# Design review: a nanobody against the CutA strand face

The surface covered here is an exposed strand face on the divalent-cation tolerance protein CutA, with aromatic side chains beside a run of acidic ones, and nearby loops that add prolines, lysines and a short polar stretch. The binder is a nanobody, a single antibody domain that reaches its target mainly through three loops, CDR1, CDR2 and CDR3. Every structure and every binding outcome below was computed; none was measured.

Target, CutA: MILVTAPKGKGVEIARKLVEARIAACVNVGNVKSIYWWQGKIEEDDEEILVIKTRLELVDKIVEYVKRIHPYQVPEIIILPIIGGYEEYLRWVRENTRK

Starting nanobody: QVQLVESGGGLVQAGGSLRLSCAASGSISSFFSMGWYRQAPGKERELVAAIRIRGGTTYYADSVKGRFTISRDNAKNTVYLQMNSLKPEDTAVYYCAAKLGRYDPPYWGQGTQVTVSS

Predicted complex (target, then binder):
């Protein structure tokens, strides 16, 4: 599973490309409020979060693809291991991703 | 691939004013931030002022608060630094900087000299 943050309005485009390339089975796109320090102040942004479901073998391909198409040079990309889940869903992820 | 072109520098007497401009080669509406740094001879480059393009939040170094104002014109893809009540200590090369994303390294302009005489 991969978490990617995108500028508002860009998340669906990135998600669609990942699914079209068959390197992600499904991508959830959600609204997120980003809270962080900027120049000694706490700042807020409205952004989008992508929850990318794929096979472990495709993680590096997704990272490289996102780096190419993401509007930022250093996008937020975080990799999380799926330690378990509903087996039929996990099988669906394998069946809906390619090489 | 972003090019930044500064203009408006020059020589000015103490107490005077200058307005710096930084024109970007493309739309700035999607940028994270733009700002101005300065570097005096023998000193490190320091952040002077910055603006969040979305939302418009501004930052000023303590040394320039109340004297300098940063602003933007998204239609002209330009950021301005209005420098009032200039002091000899403000003498430096002023660099425009732009960040596309929050964690991105900045793109830099070529710099423009500001010299404040006493």
């Amino acid at each position: 599973m991969i978490l990617v943050t995108a500028p508002k309005g860009k998340g669906v485009e990135i998600a669609r490309k990942l699914v079209e390339a068959r390197i992600a089975a499904c991508v959830n796109v959600g609204n997120v409020k980003s809270i962080y320090w900027w120049q000694g102040k706490i700042e807020e942004d409205d952004e989008e979060i992508l929850v990318i479901k794929t096979r472990l073998e495709l993680v590096d391909k997704i990272v490289e693809y996102v780096k190419r198409i993401h509007p930022y040079q250093v996008p937020e990309i975080i990799i999380l291991p799926i330690i378990g889940g509903y087996e039929e869903y996990l099988r669906w992820v394998r069946e809906n991703t390619r090489k | 691939q972003v090019q930044l072109v500064e203009s408006g520098g020059g020589l000015v007497q103490a107490g005077g004013s200058l307005r710096l401009s930084c024109a970007a080669s493309g739309s700035i509406s999607s940028f994270f931030s733009m700002g101005w740094y300065r570097q005096a001879p023998g000193k490190e480059r320091e952040l002077v002022a910055a603006i969040r393009i979305r939302g418009g939040t501004t930052y000023y170094a303590d040394s320039v608060k109340g004297r300098f104002t940063i602003s933007r014109d998204n239609a002209k893809n330009t950021v301005y630094l209005q420098m009032n009540s200039l002091k000899p200590e403000d003498t430096a090369v002023y660099y425009c900087a732009a960040k596309l994303g929050r964690y991105d390294p900045p793109y830099w302009g070529q710099g423009t000299q500001v010299t404040v005489s006493s």

Residues are numbered sequentially along each chain. In the starting model, the binder's CDR1 residue Phe32 lay against the target's Tyr36 and Trp38. From CDR2, Ala50 and Tyr59 also covered Trp38, while Arg52 formed salt bridges with the target's Glu43 and Asp45. From CDR3, Arg102 paired with Asp45 and Glu47, and Tyr103, Asp104, Pro105 and Tyr107 met the target loop at Tyr72, Gln73 and Val74. This design was the first parent.

Variant 1. The swaps were Y59H in CDR2 and R102L in CDR3. Predicted binding was about level with the parent, which was kept. His59 still touched the target's Trp38 and Gln39. Leu102 stayed against Tyr36 but lost the salt bridges to Asp45 and Glu47, as an uncharged side chain must. Binder Arg52 gained contact with Glu43 and a hydrogen bond to the Glu44 backbone, which may have offset that loss.

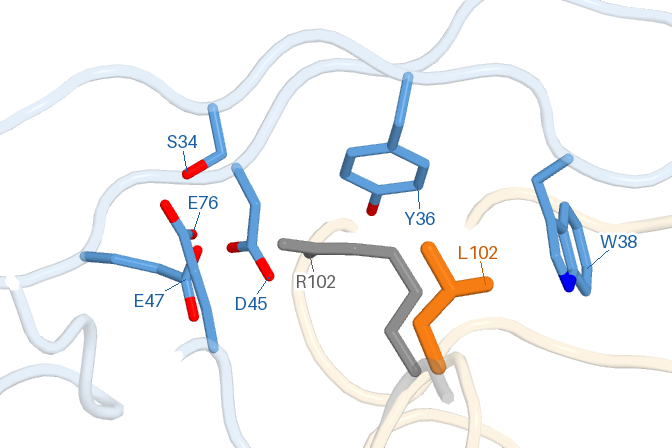
R102L in close-up, with the old side chain gray, the new one orange and target residues, including Tyr36, Asp45 and Glu47, blue. Throughout, dashed lines are the polar contacts of just the one model drawn; the text goes by what most predictions agree on, which may be fewer bonds.

Variant 2. R102E and D104N, both in CDR3, were made together. The pair was predicted to bind far more weakly, and the parent stayed. Arg102 had faced the target's Asp45 and Glu47, and Asp104 had held the backbone of Gln73 and Val74. The variant had no dependable predicted placement, so its new contacts cannot be read. Glu102 would probably have been repelled by the acidic strand, though the two swaps were not separated.

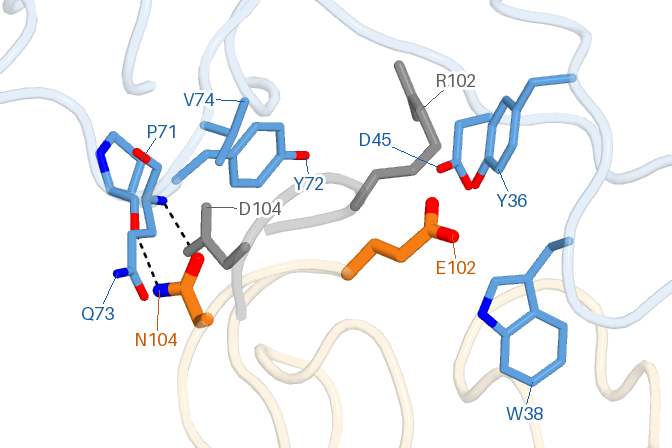
D104N and R102E, with target residues Tyr36, Asp45, Glu47, Gln73 and Val74 among those drawn.

Variant 3. Here the swaps were I51R in CDR2 and P105L in CDR3. No real change in binding was predicted, so the parent was retained. Residue 51 sat at the margin of the interface, just within reach of the target's Trp38, both before and after. Leu105 exchanged the proline's side-chain contact with Gln73 for a hydrogen bond from its own backbone, while Tyr107 lost its packing there. The small net effect seems consistent with these modest exchanges.

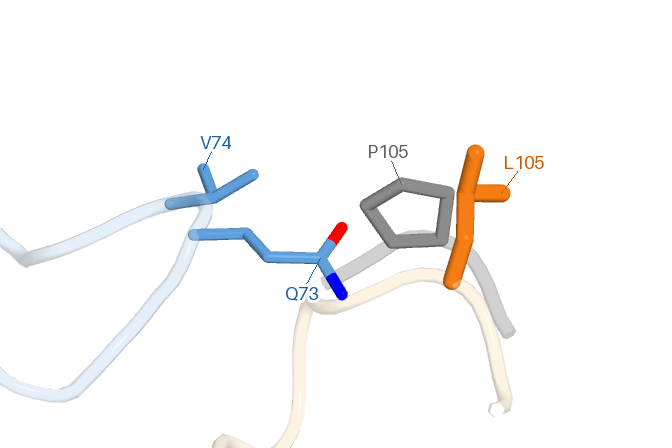
P105L beside target residues Gln73 and Val74.

Variant 4. This one combined Y59N in CDR2 with G101Y and D104V in CDR3. It was expected to hurt binding badly, and the parent was unchanged. Tyr59 had covered the target's Trp38 and Gln39, Gly101 had sat near Tyr72, and Asp104 had bonded to the loop backbone. No reliable pose came back. Valine cannot make the side-chain hydrogen bonds of Asp104, which may have contributed, but blame cannot be divided among three swaps.

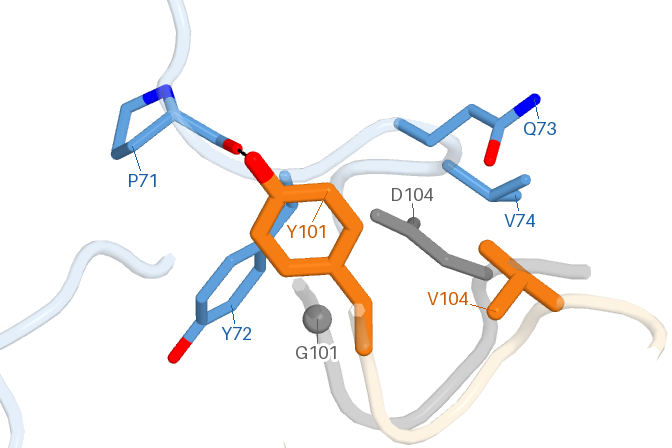
D104V and G101Y, drawn with target residues Pro71, Tyr72, Gln73 and Val74.

Variant 5. G55I in CDR2 was joined by D104A and P105R in CDR3. The combination was predicted to bind more tightly and became the new parent. Ile55 reached the target's Glu43 and Asp45, where Gly55 had made no steady contact. Ala104 kept only its contact with Gln73, and Arg105 made none. Elsewhere, Phe32 gained contact with Tyr72, and Leu100 formed a backbone-to-backbone hydrogen bond with Gln73, while Arg102 lost its salt bridge to Asp45. The larger Ile55 side chain is a likely contributor, not a proven one.

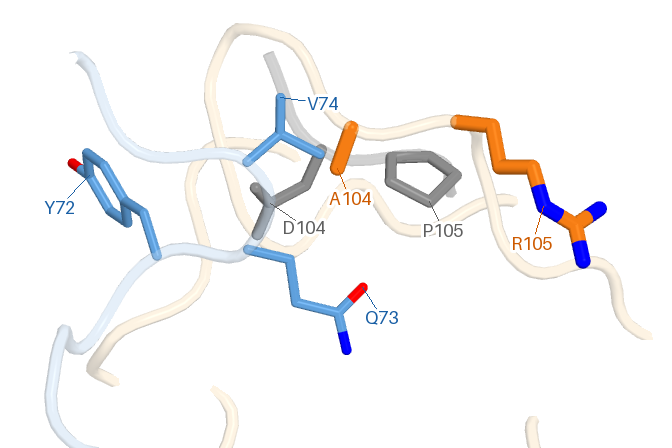
D104A and P105R, with target residues Tyr72, Gln73 and Val74.

Variant 6. Three swaps were made: F32A in CDR1, with A50F and T58S in CDR2. Binding was predicted to be far weaker, leaving the parent in place. Phe32 had lain across the target's Tyr36, Trp38 and Tyr72, Ala50 had touched Trp38, and Thr58 had sat at the edge of Trp38. The pose was not trustworthy. Losing the aromatic ring at 32 probably mattered, but the bulkier Phe50 could have done harm too.

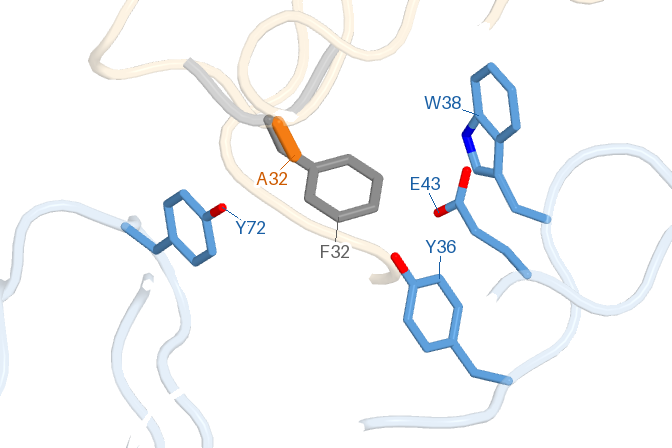
F32A laid onto the earlier design's pose, with target residues Tyr36, Trp38, Glu43 and Tyr72.

Variant 7. R52S in CDR2 was tested with A104T in CDR3. A large loss of binding was predicted, and the parent was kept. Arg52 had bonded to the target's Tyr36, covered Trp38 and paired with Glu43 and Asp45; Ala104 had rested on Gln73. The model did not settle on a position for the variant. Serine carries no charge to answer the acids, which is a plausible cause, although A104T was present as well.

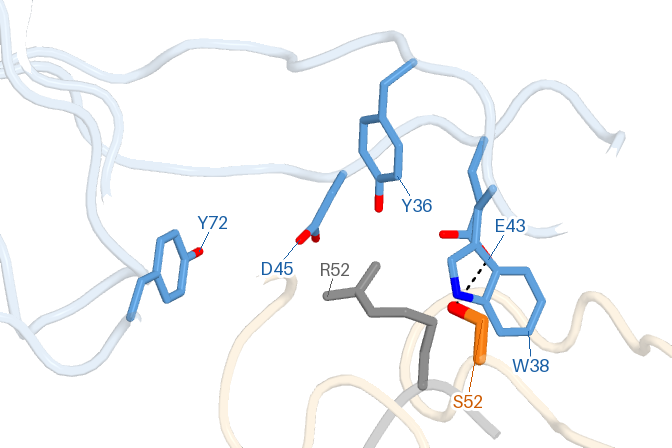
R52S near target residues Tyr36, Trp38, Glu43, Asp45 and Tyr72.

Variant 8. Both swaps fell in CDR1: S30G and F32Q. Together they were expected to hurt severely, so the parent stood. Ser30 had been only loosely near the target's Pro71 and Tyr72, whereas Phe32 had covered Tyr36, Trp38 and Tyr72. No firm pose was predicted. Polar, non-aromatic glutamine is presumably a poor substitute among those rings, but S30G was not tested separately.

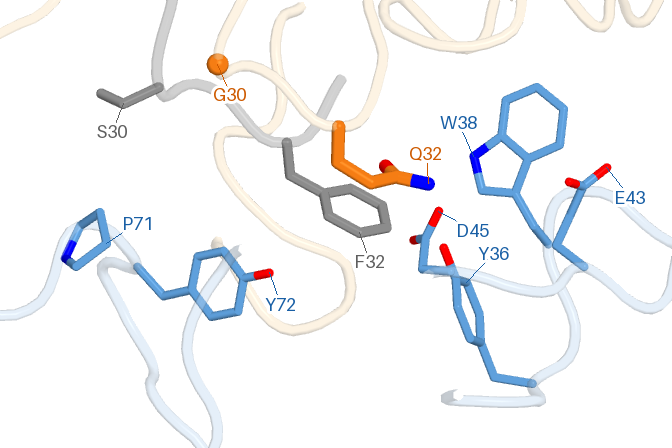
F32Q and S30G, with target residues Tyr36, Trp38, Pro71 and Tyr72 among those shown.

Variant 9. F32L in CDR1 came with G101D in CDR3. Far weaker binding was predicted, and the parent did not change. Leu32 would have kept the greasy character of Phe32 but not its ring, facing the target's Tyr36, Trp38 and Tyr72. Gly101 had been near Tyr72 and Gln73. With no dependable pose, the contacts cannot say which swap did the damage; loss of the ring is one possibility.

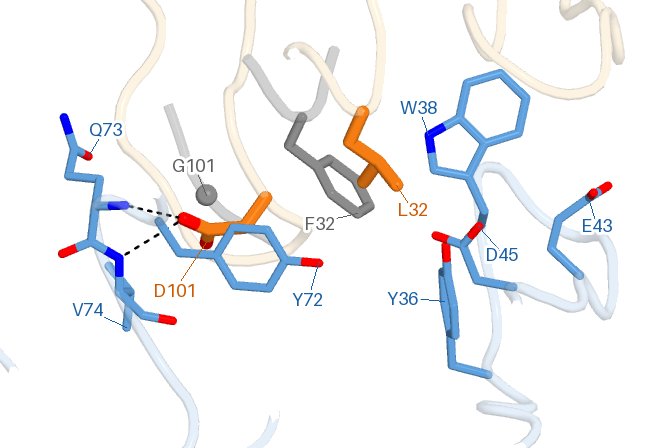
F32L and G101D, drawn with target residues including Tyr36, Trp38, Tyr72 and Gln73.

Variant 10. S30K in CDR1, R54P in CDR2 and R102K in CDR3 were combined. The result was predicted to bind much more weakly, and the parent remained. Arg54 had made a salt bridge with the target's Asp45 and a hydrogen bond to the Asp46 backbone, neither of which a proline side chain can supply. That is the likeliest reason, since Lys102 kept its positive charge, but the pose was unreliable and the swaps came as a set.

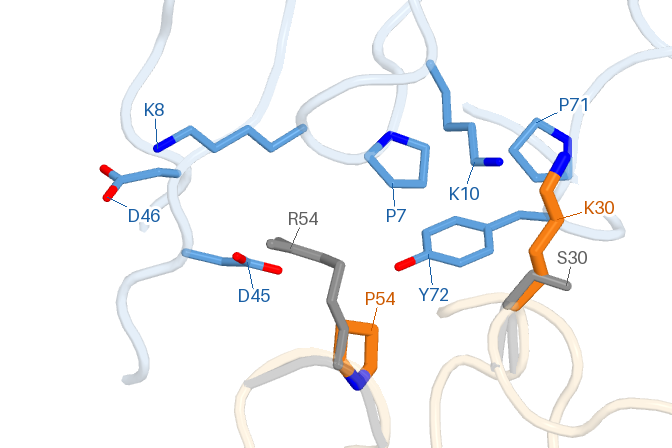
S30K and R54P laid onto the earlier design's pose, with target residues Lys8, Lys10, Asp45, Asp46 and Pro71 among those drawn.

Variant 11. The swaps were F32I in CDR1 and Y107W in CDR3. Binding was expected to suffer greatly; the parent was kept. Phe32 had been set against the target's Tyr36, Trp38 and Tyr72, and Tyr107 had both touched and hydrogen-bonded Gln73. The variant's placement was too uncertain to read. Isoleucine is hydrophobic but not aromatic, which may explain part of the loss, with Y107W an equally untested suspect.

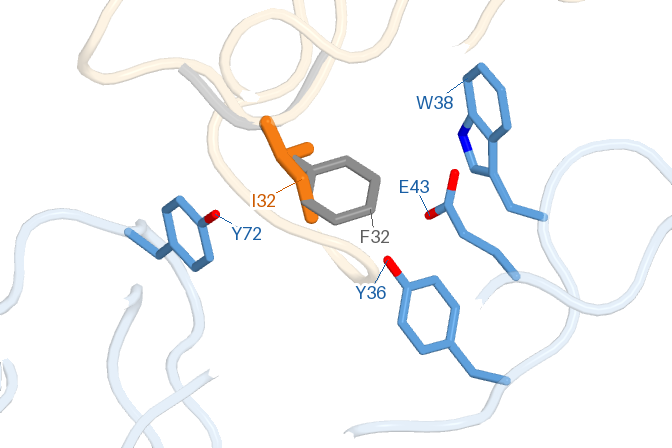
F32I laid onto the earlier design's pose, with target residues Tyr36, Trp38, Glu43 and Tyr72.

Variant 12. Y59N in CDR2 was paired with L100V in CDR3. The model predicted far weaker binding, and the parent stayed. Yet Asn59 still touched the target's Trp38 and Gln39 and added a hydrogen bond to the Gln39 backbone, while Val100 kept both its contact and its backbone bond with Gln73. Ile55 did lose contact with Asp45, but the contacts as a whole do not explain so large a drop.

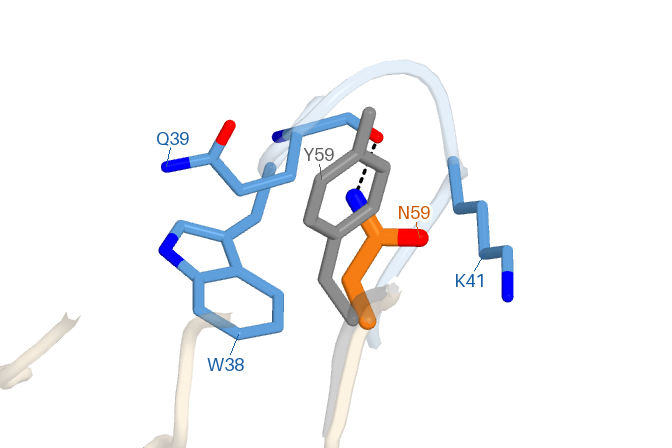
Y59N beside target residues Trp38, Gln39 and Lys41.

Variant 13. S30V in CDR1 and Y103P in CDR3 were introduced together. This variant was predicted to bind more tightly and replaced the parent. Val30 made no steady contact, and Pro103 met the target's Val74 as Tyr103 had. The Arg105 backbone gained a hydrogen bond to Gln73, but Tyr107 lost its own bond there and Thr57 lost contact with Trp38. These mixed changes give no clear reason for the gain.

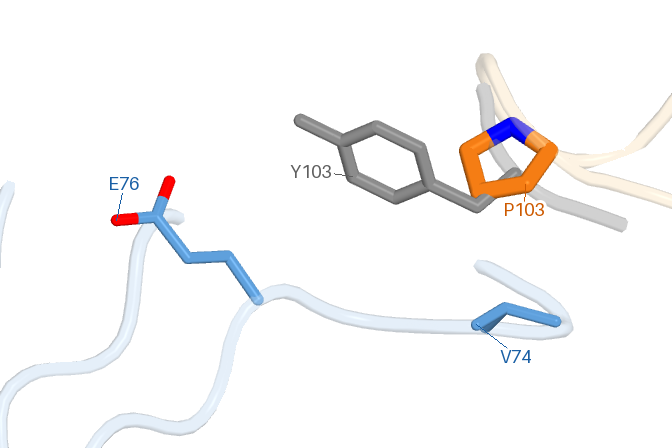
Y103P with target residues Val74 and Glu76.

Variant 14. F31I in CDR1 and I51S in CDR2 were the next swaps. They were expected to help, and the variant became the parent. Neither new side chain built a contact of its own: Ile31 stayed clear of the target, and Ser51 remained at the fringe of Trp38. Val30, however, now reached the target's Pro7, Lys10 and Pro71. That added hydrophobic contact may account for the gain, though how the swaps produced it is unclear.

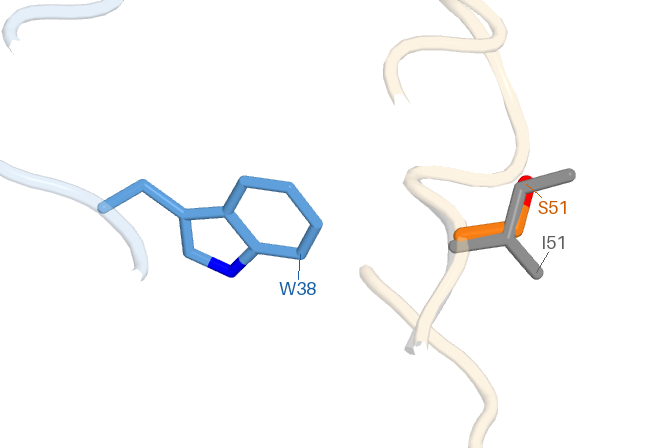
I51S next to target residue Trp38.

Variant 15. F32I in CDR1 was combined with S51Q and R52S in CDR2. A steep loss was predicted, and the parent was retained. Two well-connected residues changed at once: Phe32, on the target's Tyr36, Trp38 and Tyr72, and Arg52, paired with Glu43 and Asp45. No dependable pose emerged. Losing a ring and a positive charge together is a reasonable explanation, but their shares cannot be told apart.

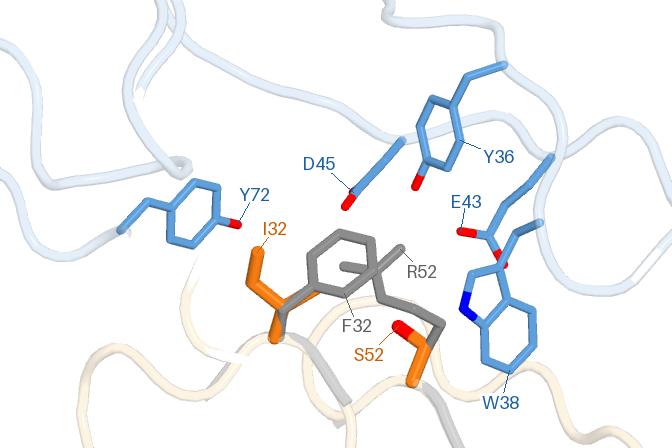
F32I and R52S laid onto the earlier design's pose, with target residues Tyr36, Trp38, Glu43, Asp45 and Tyr72.

Variant 16. S29L in CDR1 was made with R52Y and T57D in CDR2. Predicted binding fell sharply, so the parent held. Ser29 had been near the target's Lys10 and Pro71, Arg52 had paired with Glu43 and Asp45, and Thr57 had hydrogen-bonded Glu43. The variant could not be placed with confidence. Removing a positive charge and adding a negative one beside acidic residues probably hurt, while the effect of S29L is unknown.

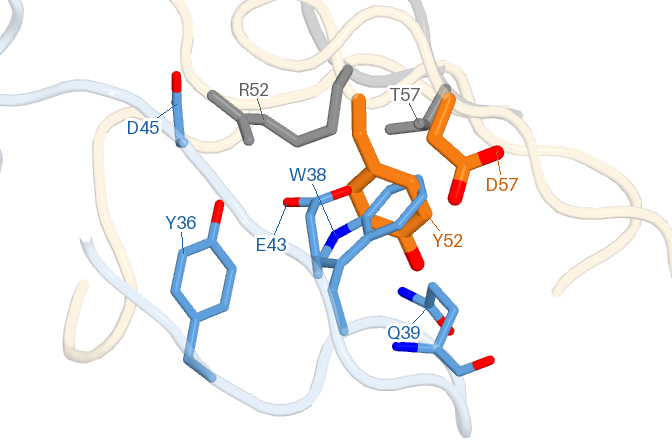
R52Y and T57D laid onto the earlier design's pose, with target residues Tyr36, Trp38, Gln39, Glu43 and Asp45.

Variant 17. The swaps were T57I in CDR2 and P103Y in CDR3, the latter restoring the starting residue. The pair was predicted to bind far more weakly, and the parent was kept. Ile57 lost the hydrogen bond to the target's Glu43, as its hydrocarbon side chain cannot form one. Tyr103 still met Val74, but Val30 lost contact with Pro7 and Lys10. Which swap caused the fall was not resolved.

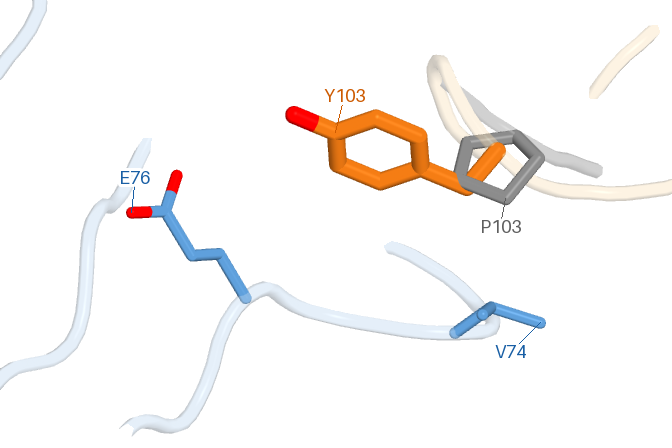
P103Y with target residues Val74 and Glu76.

Variant 18. R52N and I55K, both in CDR2, were made together. They were expected to hurt binding strongly, and the parent was not replaced. Asn52 kept its hydrogen bond to the target's Tyr36 and its contact with Trp38, but lost Glu43 and both salt bridges. Lys55 gave up the contacts with Glu43 and Asp45 for a hydrogen bond to the Glu44 backbone. The lost charge pairing at 52 is the likely weakness, though I55K may have added to it.

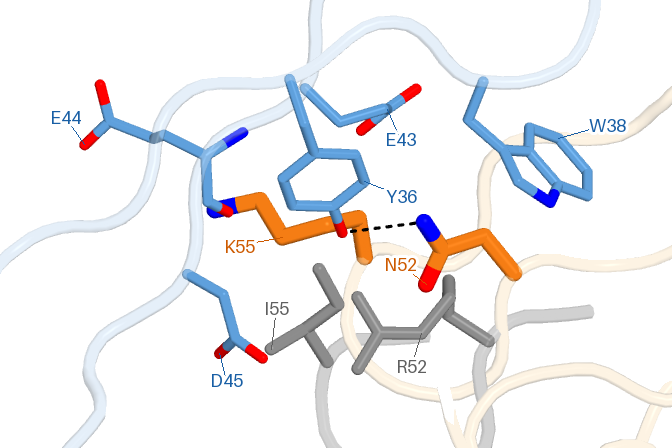
R52N and I55K, with target residues Tyr36, Trp38, Glu43, Glu44 and Asp45.

The overall best was therefore variant 14, predicted to bind far more tightly than the starting nanobody. It carried S30V, F31I, I51S, G55I, Y103P, D104A and P105R.

Final nanobody: QVQLVESGGGLVQAGGSLRLSCAASGSISVIFSMGWYRQAPGKERELVAASRIRIGTTYYADSVKGRFTISRDNAKNTVYLQMNSLKPEDTAVYYCAAKLGRPARPYWGQGTQVTVSS

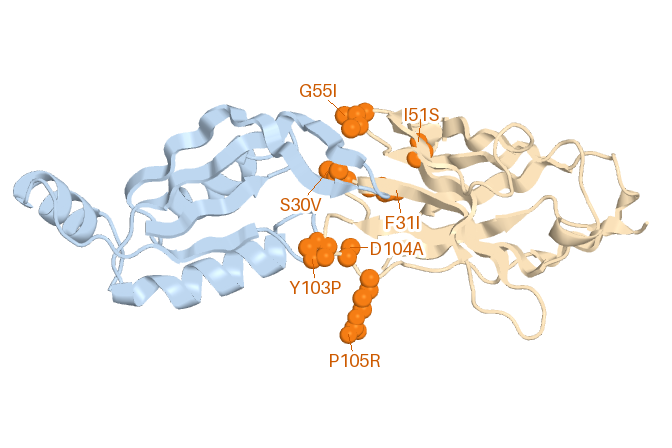
The whole final complex, with the target pale blue, the binder pale orange and the side chains that differ from the start shown as orange spheres.

What this target wants from a binder, as far as the predictions go, is an aromatic side chain and a positive charge side by side on the strand face. They favor keeping Phe32 against Tyr36, Trp38 and Tyr72: alanine, glutamine, leucine and isoleucine all came with large losses, though always alongside other swaps. They also favor arginine at 52, facing Glu43 and Asp45, since serine, asparagine and tyrosine all fared badly in combination.

Around that center, the predictions favor Arg54 near Asp45, a hydrogen-bonding but not acidic residue such as threonine at 57, and a hydrophobic residue at 55. At 102, arginine looks useful but not indispensable: leucine came out level, while glutamate, which would face acidic residues, is best avoided. Tyr59 is the safer choice over asparagine, although histidine was tolerated beside R102L.

Along the Gln73 loop, small or compact residues did well: Ala104 and Pro103 were both part of improved designs, so the hydrogen bonds of Asp104 were not essential. Val30 appears to suit the patch formed by Pro7, Lys10 and Pro71. Each of these gains arrived with other swaps, so single changes at 30, 55, 103 and 104 would be the most informative next test.